The target is a DUF1659 domain-containing protein from Bacillota: MAVSTEIVRSQLQLVLENGQDEKGNTIFRTKSFNNIKITASEDQLYRVATAMAPLQQHLLYAVERNDNSILIDL

The starting antibody Fv, numbered sequentially along each chain: VH: EVQLVESGAEVKKPGASVKVSCKASGYTFTDDVITWVRQAPGQGLEWMGWINPDEGYSNYAQRLQGRVTMTTDTSTSTAYMELRSLRSDDTAVYYCARYYIDLQTAVSIGLDPWGQGTLVTVSS VL: DIQMTQSPSSLSASVGDRVTITCRASQSVYTNLNWYQQKPGKAPKLLISAASYLQSGVPSRFSGSGSGTDFTLTISSLQPDDFATYYCQQMFYITWTFGQGTKLEIK

Predicted structure:
């Protein structure tokens, strides 16, 4: 039995700083963009994030890519 | 289909205020920045400012600082531009436009689409 | 603010001509330069982004080039539908500046 995975959906997330809680821990908020091209490179996605970052009120902490995969029996 | 539909033409007197609306459809309103651009008769395009609907964060052209306010209503997917203390040289067509980044290519970045434009006439 | 200067301010040309319009930024905008077409009574239409990336549905006779401060829009064989005013715009900085426009007229 040979099982492989295939990415079928990709999502870009901007992780933005959104203040601190009462204990001084940074609170984060995400802005998500669905249905990005699964073949989009990390360089392309980072370029998008850096084009958006100056237009956000809150500081960009991280750029995340979330991929959903299916398992396939070959 | 992504569309921006602006409010109707306005005639104002000097010293008054005008508020132009821009209703968005066909995309998630809070995803993309809205900008306002005006064009005086026979003249070029003048950038006025942008607003990020997600946070209400905005930036205005220096010439208009203090006279312009941009707001949004996310429940109606509508952006607003208010220009106060109107002068005759504020007579122009006022456009809203979406700052669009194509997530598929990451190089198609620009103002697309535009609203149809709102003529604001300021006359004594 | 960044100044964007287009040349020429206007020109007359015939169908089939090759037309070149230039745009100069007062300081580097790298490749964050767009071109728009505007017909009378209509909103502008995005033609080219990132200096050279042609938008979907835009005819291949349009092309863009340049980086830094000097940019060019070229129409390789002018068609009747191409008579319009063309604007460059930089979006590298947080204030988004347009050039003054180039009016392209028939003949």
């Amino acid at each position: 039995m040979a099982v492989s995975t295939e990415i079928v959906r990709s999502q870009l997330q901007l992780v933005l700083e959104n203040g601190q809680d009462e204990k001084g821990n940074t609170i984060f908020r995400t802005k998500s963009f669905n249905n990005i091209k699964i073949t989009a490179s990390e360089d392309q996605l980072y370029r998008v994030a850096t084009a958006m970052a100056p237009l956000q009120q809150h500081l960009l902490y991280a750029v995340e890519r979330n991929d959903n995969s299916i398992l396939i029996d070959l | 289909e992504v569309q921006l539909v602006e409010s109707g033409a306005e005639v104002k007197k000097p010293g008054a205020s005008v508020k132009v609306s821009c209703k968005a459809s066909g995309y998630t309103f809070t995803d993309d920045v809205i900008t306002w651009v005006r064009q005086a008769p026979g003249q070029g395009l003048e950038w006025m400012g942008w607003i990020n609907p997600d946070e209400g964060y905005s930036n205005y052209a220096q010439r208009l600082q203090g006279r312009v306010t941009m707001t949004t209503d996310t429940s109606t997917s509508t952006a607003y531009m208010e220009l106060r203390s109107l002068r005759s040289d504020d007579t122009a067509v006022y456009y809203c436009a979406r700052y669009y980044i194509d997530l598929q290519t990451a190089v198609s970045i620009g103002l697309d689409p535009w609203g149809q434009g709102t003529l604001v006439t300021v006359s004594s | 603010d960044i100044q964007m200067t287009q040349s020429p301010s206007s020109l007359s040309a015939s169908v089939g001509d090759r037309v070149t319009i230039t745009c100069r930024a007062s300081q580097s905008v790298y490749t964050n330069l767009n071109w728009y077409q505007q017909k009378p009574g209509k909103a502008p239409k995005l033609l080219i982004s990132a200096a050279s990336y042609l938008q979907s549905g835009v005819p291949s006779r349009f092309s863009g080039s340049g980086s830094g401060t000097d940019f060019t829009l070229t129409i390789s064989s002018l068609q009747p539908d191409d008579f319009a005013t063309y604007y460059c715009q930089q979006m590298f900085y947080i204030t988004w500046t347009f050039g003054q426009g180039t009016k392209l007229e028939i003949k």

All structures and effects on binding here are computed rather than measured, and may be mistaken.

## Trial 1: VH position 55

VH E55H ranks worse than the starting design, which remains the reference, the best design so far. VH Glu55 forms a salt bridge with target Arg29, lies against target Gln57 and hydrogen-bonds to its backbone. Losing the charge may matter in this setting, but the variant cannot be placed reliably, so the histidine's contacts are unknown.

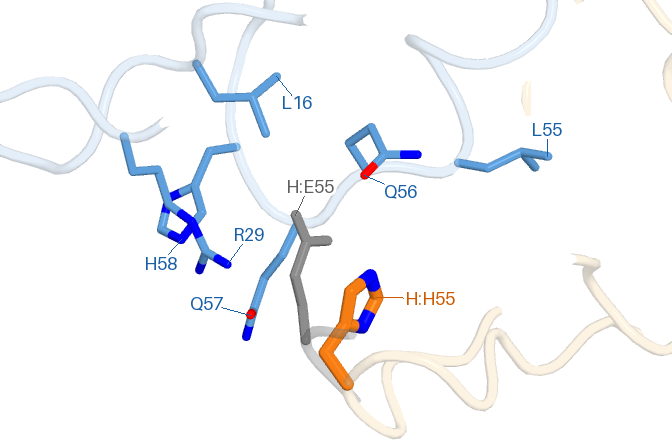
VH E55H near target Arg29 and Gln57, with the old side chain gray, the new one orange and target residues blue. Throughout, dashed lines are the polar contacts of just the one model drawn; the text follows the consensus of the predictions, so the two can differ.

## Trial 2: VH positions 50 and 101

VH W50Y with VH I101R is strongly disfavored by the calculation. In the reference, VH Trp50 rests on target Leu55, and VH Ile101 on target Val48 and Met52. No dependable complex emerges for the variant. Arginine plausibly suits that nonpolar helix face poorly, though either swap could be responsible.

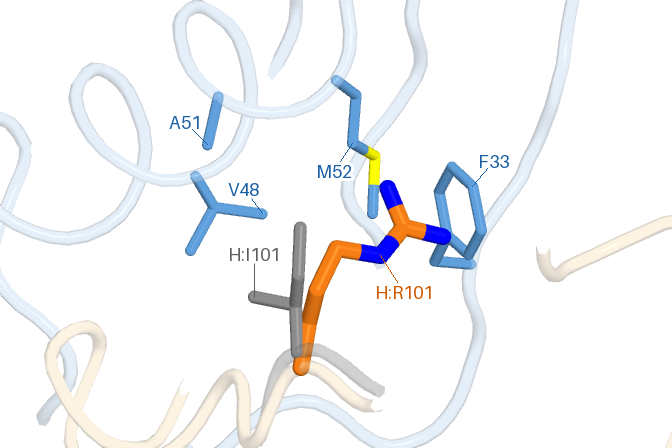
VH I101R laid onto the reference pose, near target Val48 and Met52.

## Trial 3: VH positions 55, 103, 104 and 106

Predicted affinity is lower with VH E55H, L103F, Q104K and A106V. In the reference, VH Leu103 contacts target Phe33 and Ile36, VH Gln104 hydrogen-bonds to the target backbone at Asn35 and Lys37, and VH Ala106 meets target Gln44 and Arg47. The new arrangement is uncertain. Since E55H already ranks worse alone, we learn little about its companions.

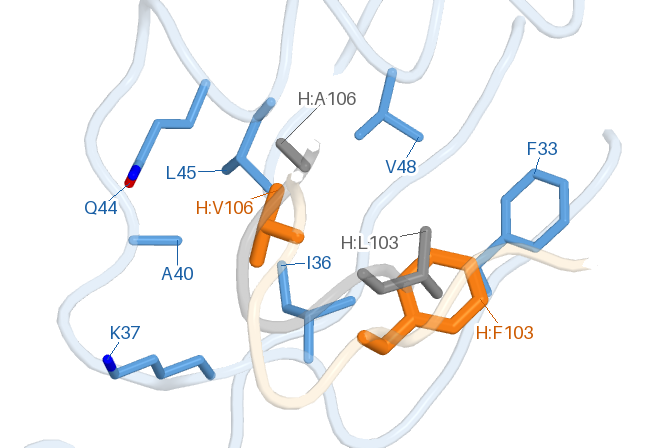
VH L103F and A106V near target Phe33, Ile36 and Gln44.

## Trial 4: VH positions 54 and 107

VH D54E with VH V107P ranks better and becomes the reference. One carbon longer than aspartate, VH Glu54 keeps the salt bridge to target Arg29 and adds one to target Lys31. VH Val107 only grazes target Arg47, whereas proline settles against target Ala40, Gln44 and Leu45. Nearby, VH Leu103 gains target Leu12, while VH Thr30 and Asp31 lose contacts. Either swap could explain the gain.

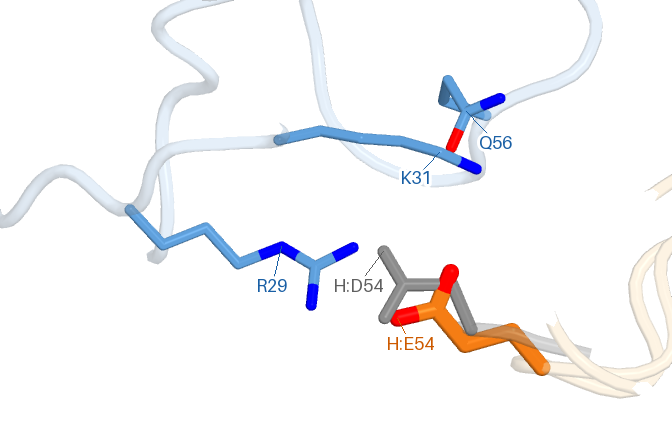
VH D54E beside target Arg29 and Lys31.

## Trial 5: VH positions 33 and 103

Together, VH V33Y and L103R are predicted to weaken binding greatly. VH Val33 touches target Leu55, and VH Leu103 sits among target Leu12, Phe33, Ile36 and Val48. Burying a charge in that hydrophobic cluster is probably costly, and tyrosine may crowd its site, but there is no trustworthy pose to check.

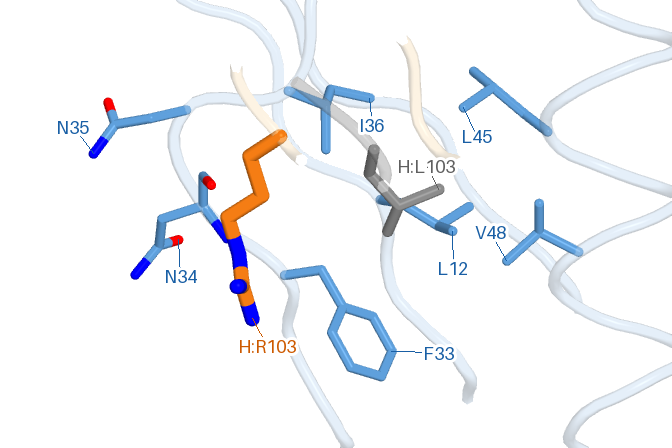
VH L103R among target Leu12, Phe33 and Ile36.

## Trial 6: Swaps in three loops

The combination of VH N52F, Y99L and I101V with VL I94M ranks far worse. The original residues all meet the target stretch from Met52 to Leu55, where VH Asn52 hydrogen-bonds to the Leu55 backbone. Phenylalanine's side chain cannot make that bond, but with four swaps and no settled pose, the cause stays open.

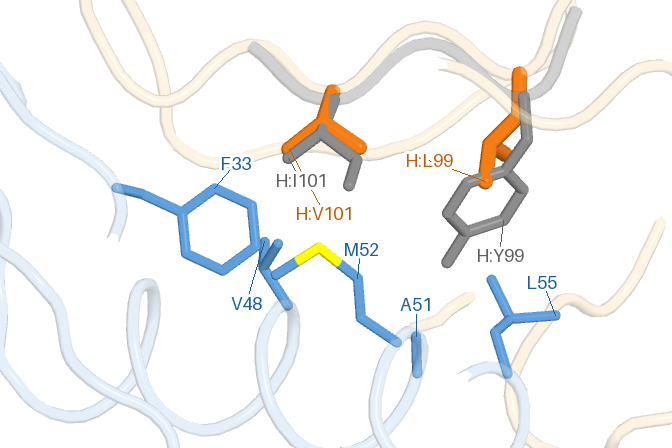
VH I101V and Y99L near target Phe33, Met52 and Leu55.

## Trial 7: VH position 52

VH N52F alone ranks far worse. This swap is therefore enough to produce a loss like the previous one. The variant's placement is again unreliable, but a reasonable inference is that the backbone of target Leu55 needs a small polar partner and leaves little room for a ring.

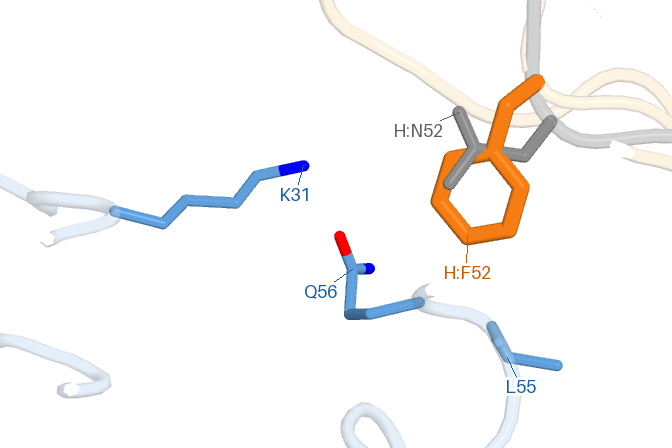
VH N52F laid onto the reference pose, near target Leu55 and Gln56.

## Trial 8: VH positions 103 and 107

The calculation strongly disfavors VH L103R with P107K. Both swaps put positive charges where nonpolar side chains fit: VH Leu103 by target Phe33 and Ile36, and VH Pro107 by target Ala40 and Leu45. The new contacts cannot be assigned. L103R has now appeared in two large losses, though neither isolates it.

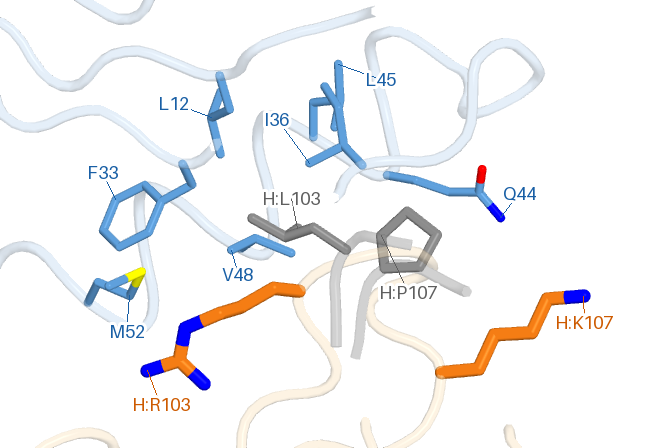
VH L103R and P107K near target Phe33, Ile36 and Leu45.

## Trial 9: VL position 92

VL F92Q is predicted to strengthen binding and joins the reference. The phenylalanine merely brushes target Ala51, while glutamine hydrogen-bonds to target Thr50. VH Leu103 loses its contact with target Leu12, yet the design still gains, probably because an underused ring gives way to a polar group with a partner.

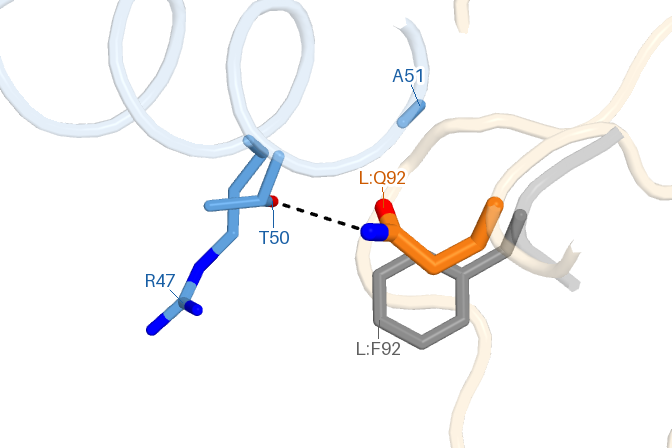
VL F92Q beside target Arg47, Thr50 and Ala51.

## Trial 10: VH position 55 again

This time VH E55H ranks about level with the reference and is not kept. Histidine still lies against target Gln57 but loses the backbone hydrogen bond there and the salt bridge to target Arg29. VL Gln92 gains a bond to the backbone of target Arg47, which may compensate. Compare trial 1: a swap's effect depends on the design around it.

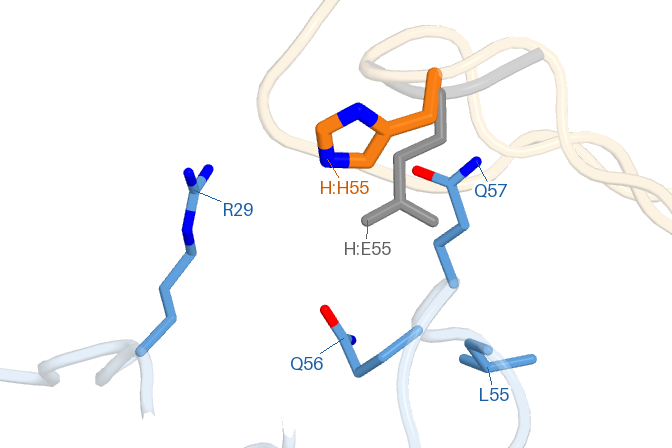
VH E55H near target Arg29 and Gln57.

## Trial 11: VH positions 33, 57, 104 and 106

Predicted affinity is higher with VH V33P, Y57K, Q104K and A106V, and all four carry forward. VH Tyr57 lies along target residues 55 to 57; lysine instead hydrogen-bonds to the backbone of target Pro54 and Gln56, whose carbonyls suit its amino group. VH Pro33 keeps the contact with target Leu55, and VH positions 104 and 106 stay peripheral.

Elsewhere, VH Leu103 regains target Leu12, VH Ile109 reaches target Val48, and VL Gln92 bonds to the target Arg47 backbone, while VH Glu55 loses its salt bridge. Y57K is a tempting explanation, but it is not isolated.

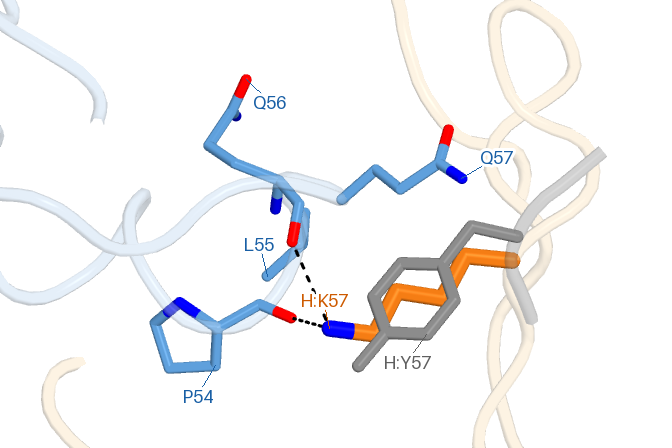
VH Y57K beside target Pro54, Leu55 and Gln56.

## Trial 12: VH positions 55, 57 and 107, VL position 30

VH E55T, K57Y and P107I with VL Y30S rank far worse. VH Thr55 and Tyr57 lack their predecessors' hydrogen bonds to the target backbone, and VL Ser30 scarcely reaches target Arg47, where tyrosine packs. VH Ile107 adds contacts with target Lys37 and Arg47, but VH contacts with target Leu12 and Val48 disappear. The losses seem to outweigh the additions.

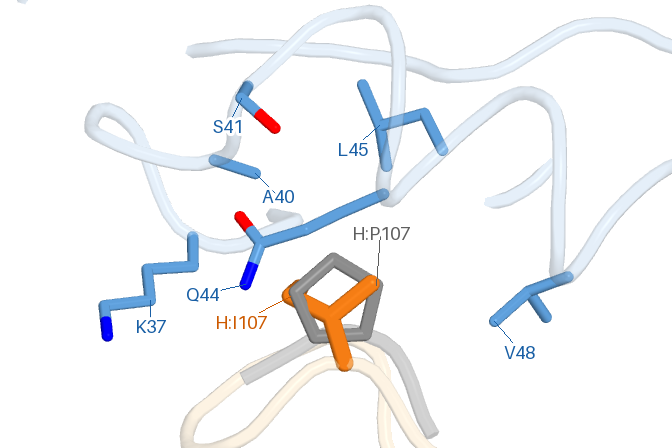
VH P107I among target Lys37, Ala40, Gln44 and Leu45.

## Trial 13: VH positions 55 and 101

VH E55H with I101V is favored by the calculation, giving a new reference. VH His55 keeps glutamate's contacts with target Gln57, adds a hydrogen bond to the target Leu55 backbone and rests against target Gln56. VH Val101 meets target Met52 as isoleucine does. Unlike in trials 1 and 10, the glutamate has no salt bridge to give up, which may explain the difference, though valine could also contribute.

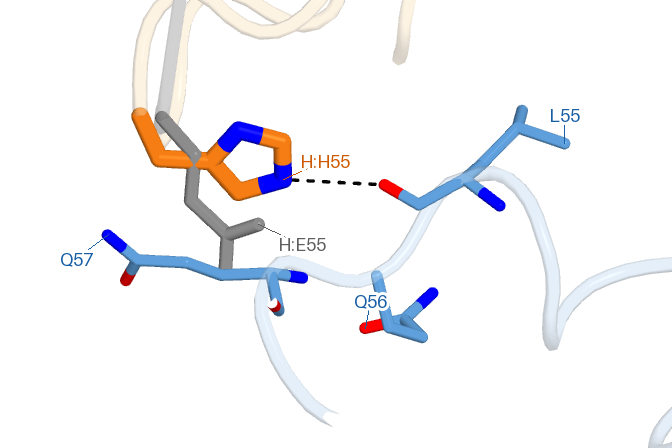
VH E55H beside target Leu55, Gln56 and Gln57.

## Trial 14: VH positions 52, 103 and 109, VL position 30

With VH N52I, L103G and I109N plus VL Y30F, predicted affinity is much lower. No reliable pose results, so we reason from the old contacts. Isoleucine cannot replace the side-chain hydrogen bond to target Leu55, glycine offers target Phe33 and Ile36 no side chain, and asparagine is a polar match for nonpolar target Val48. The VL swap beside target Arg47 looks milder.

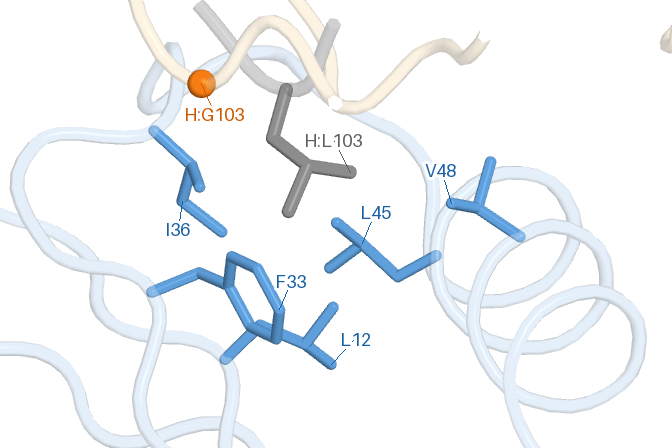
VH L103G near target Leu12, Phe33 and Ile36.

## Trial 15: VH position 103, VL position 94

VH L103F with VL I94M leaves predicted affinity about unchanged, and the reference stands. VH Phe103 keeps leucine's contacts and extends to target Leu45, Val48 and Met52, while VL Met94 stays on target Pro54. The cluster apparently accepts a larger hydrophobic residue, but the contacts do not explain why no gain follows.

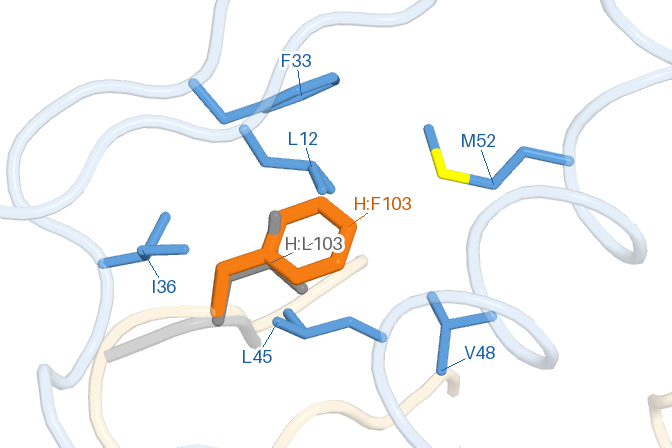
VH L103F among target Phe33, Ile36, Leu45 and Met52.

## Trial 16: VH position 99, VL position 94

VH Y99V with VL I94M ranks about the same, and neither is kept. Valine nearly loses the tyrosine's contact with target Leu55, VH Ile109 leaves target Val48, and methionine again substitutes on target Pro54. The ring at VH position 99 thus appears dispensable.

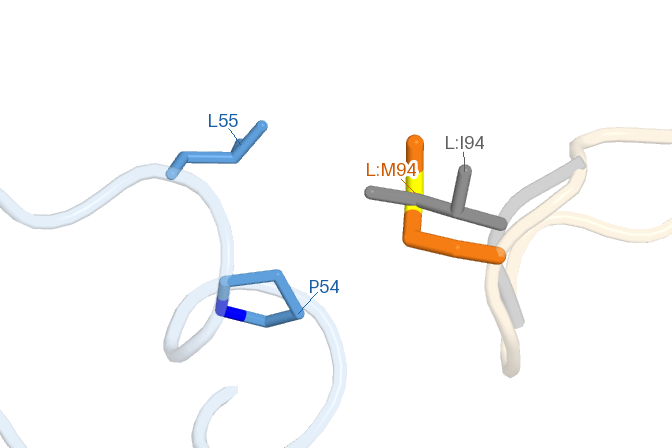
VL I94M beside target Pro54 and Leu55.

## Trial 17: VH positions 99 and 108

VH Y99D with S108N is predicted to weaken binding sharply. VH Asp99 hardly reaches target Leu55, and VH position 108 only skims target Val48, before and after. Hydrogen bonds from VH Lys57 to target Pro54 and from VL Gln92 to target Arg47 vanish. Since valine is tolerated with similarly little contact, charge near a nonpolar surface is a likelier problem than size, although S108N may contribute.

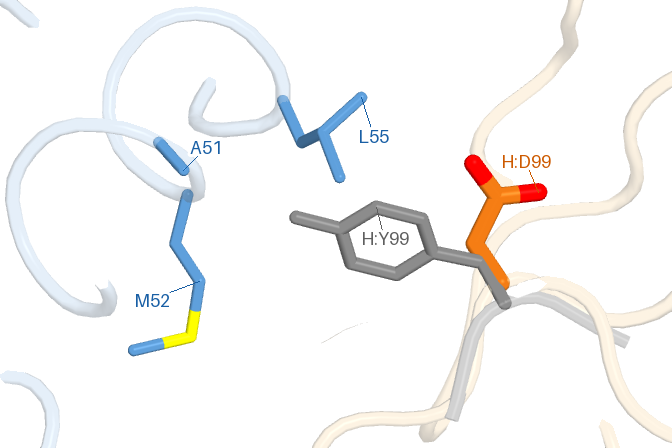
VH Y99D near target Ala51, Met52 and Leu55.

## Trial 18: VH positions 52, 103, 104 and 108

VH N52D, L103Q, K104V and S108H together rank far worse. The variant's position on the target is unresolved. Aspartate lacks asparagine's hydrogen-bond donor for target Leu55, and glutamine brings polarity to the cluster around target Phe33. These seem likelier causes than the swaps at VH 104 and 108, where contact is slight.

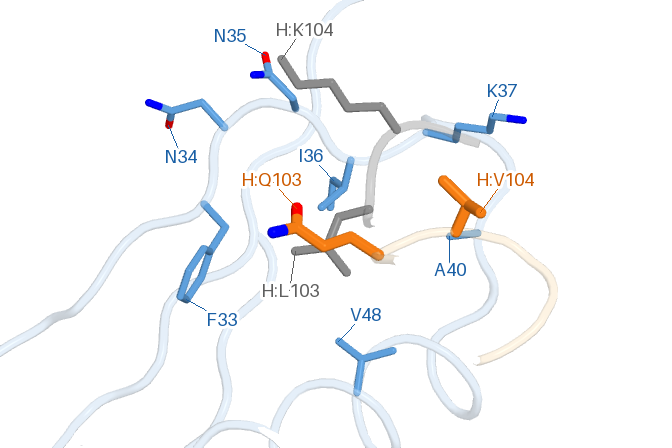
VH L103Q and K104V near target Phe33, Ile36 and Lys37.

## The final design

The best design comes from trial 13: VH: EVQLVESGAEVKKPGASVKVSCKASGYTFTDDPITWVRQAPGQGLEWMGWINPEHGKSNYAQRLQGRVTMTTDTSTSTAYMELRSLRSDDTAVYYCARYYVDLKTVPSIGLDPWGQGTLVTVSS VL: DIQMTQSPSSLSASVGDRVTITCRASQSVYTNLNWYQQKPGKAPKLLISAASYLQSGVPSRFSGSGSGTDFTLTISSLQPDDFATYYCQQMQYITWTFGQGTKLEIK

It ranks far better than the start, has a confidently predicted interface, and carries VH V33P, D54E, E55H, Y57K, I101V, Q104K, A106V and V107P, plus VL F92Q.

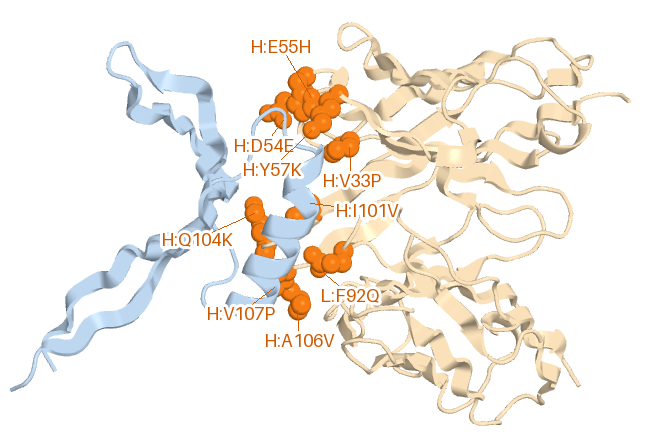
The final complex, with the target pale blue, the binder pale orange and changed side chains as orange spheres.

## What this target wants

The predictions favor a nonpolar core: leucine or phenylalanine at VH 103 against target Leu12, Phe33 and Ile36, with VH Val101, Pro107 and Ile109 on target Met52, Leu45 and Val48, respectively. VH Pro33, Trp50 and Tyr99 and VL Trp96 surround target Leu55, and valine is tolerated at VH 99.

Around that core, they favor polar side chains with definite partners. VH Asn52, His55 and Lys57 hydrogen-bond to the target backbone from Pro54 to Gln57, although histidine's value depends on context. VH Glu54 pairs with target Lys31, and VL Gln92 with target Thr50. Single swaps support VH Asn52 and VL Gln92 most directly.

The calculation disfavors designs that replace VH Asn52, put charge at VH 99, 101, 103 or 107, or make VH 103 polar or tiny. Most of those warnings come from combined swaps, so each position's share remains an inference.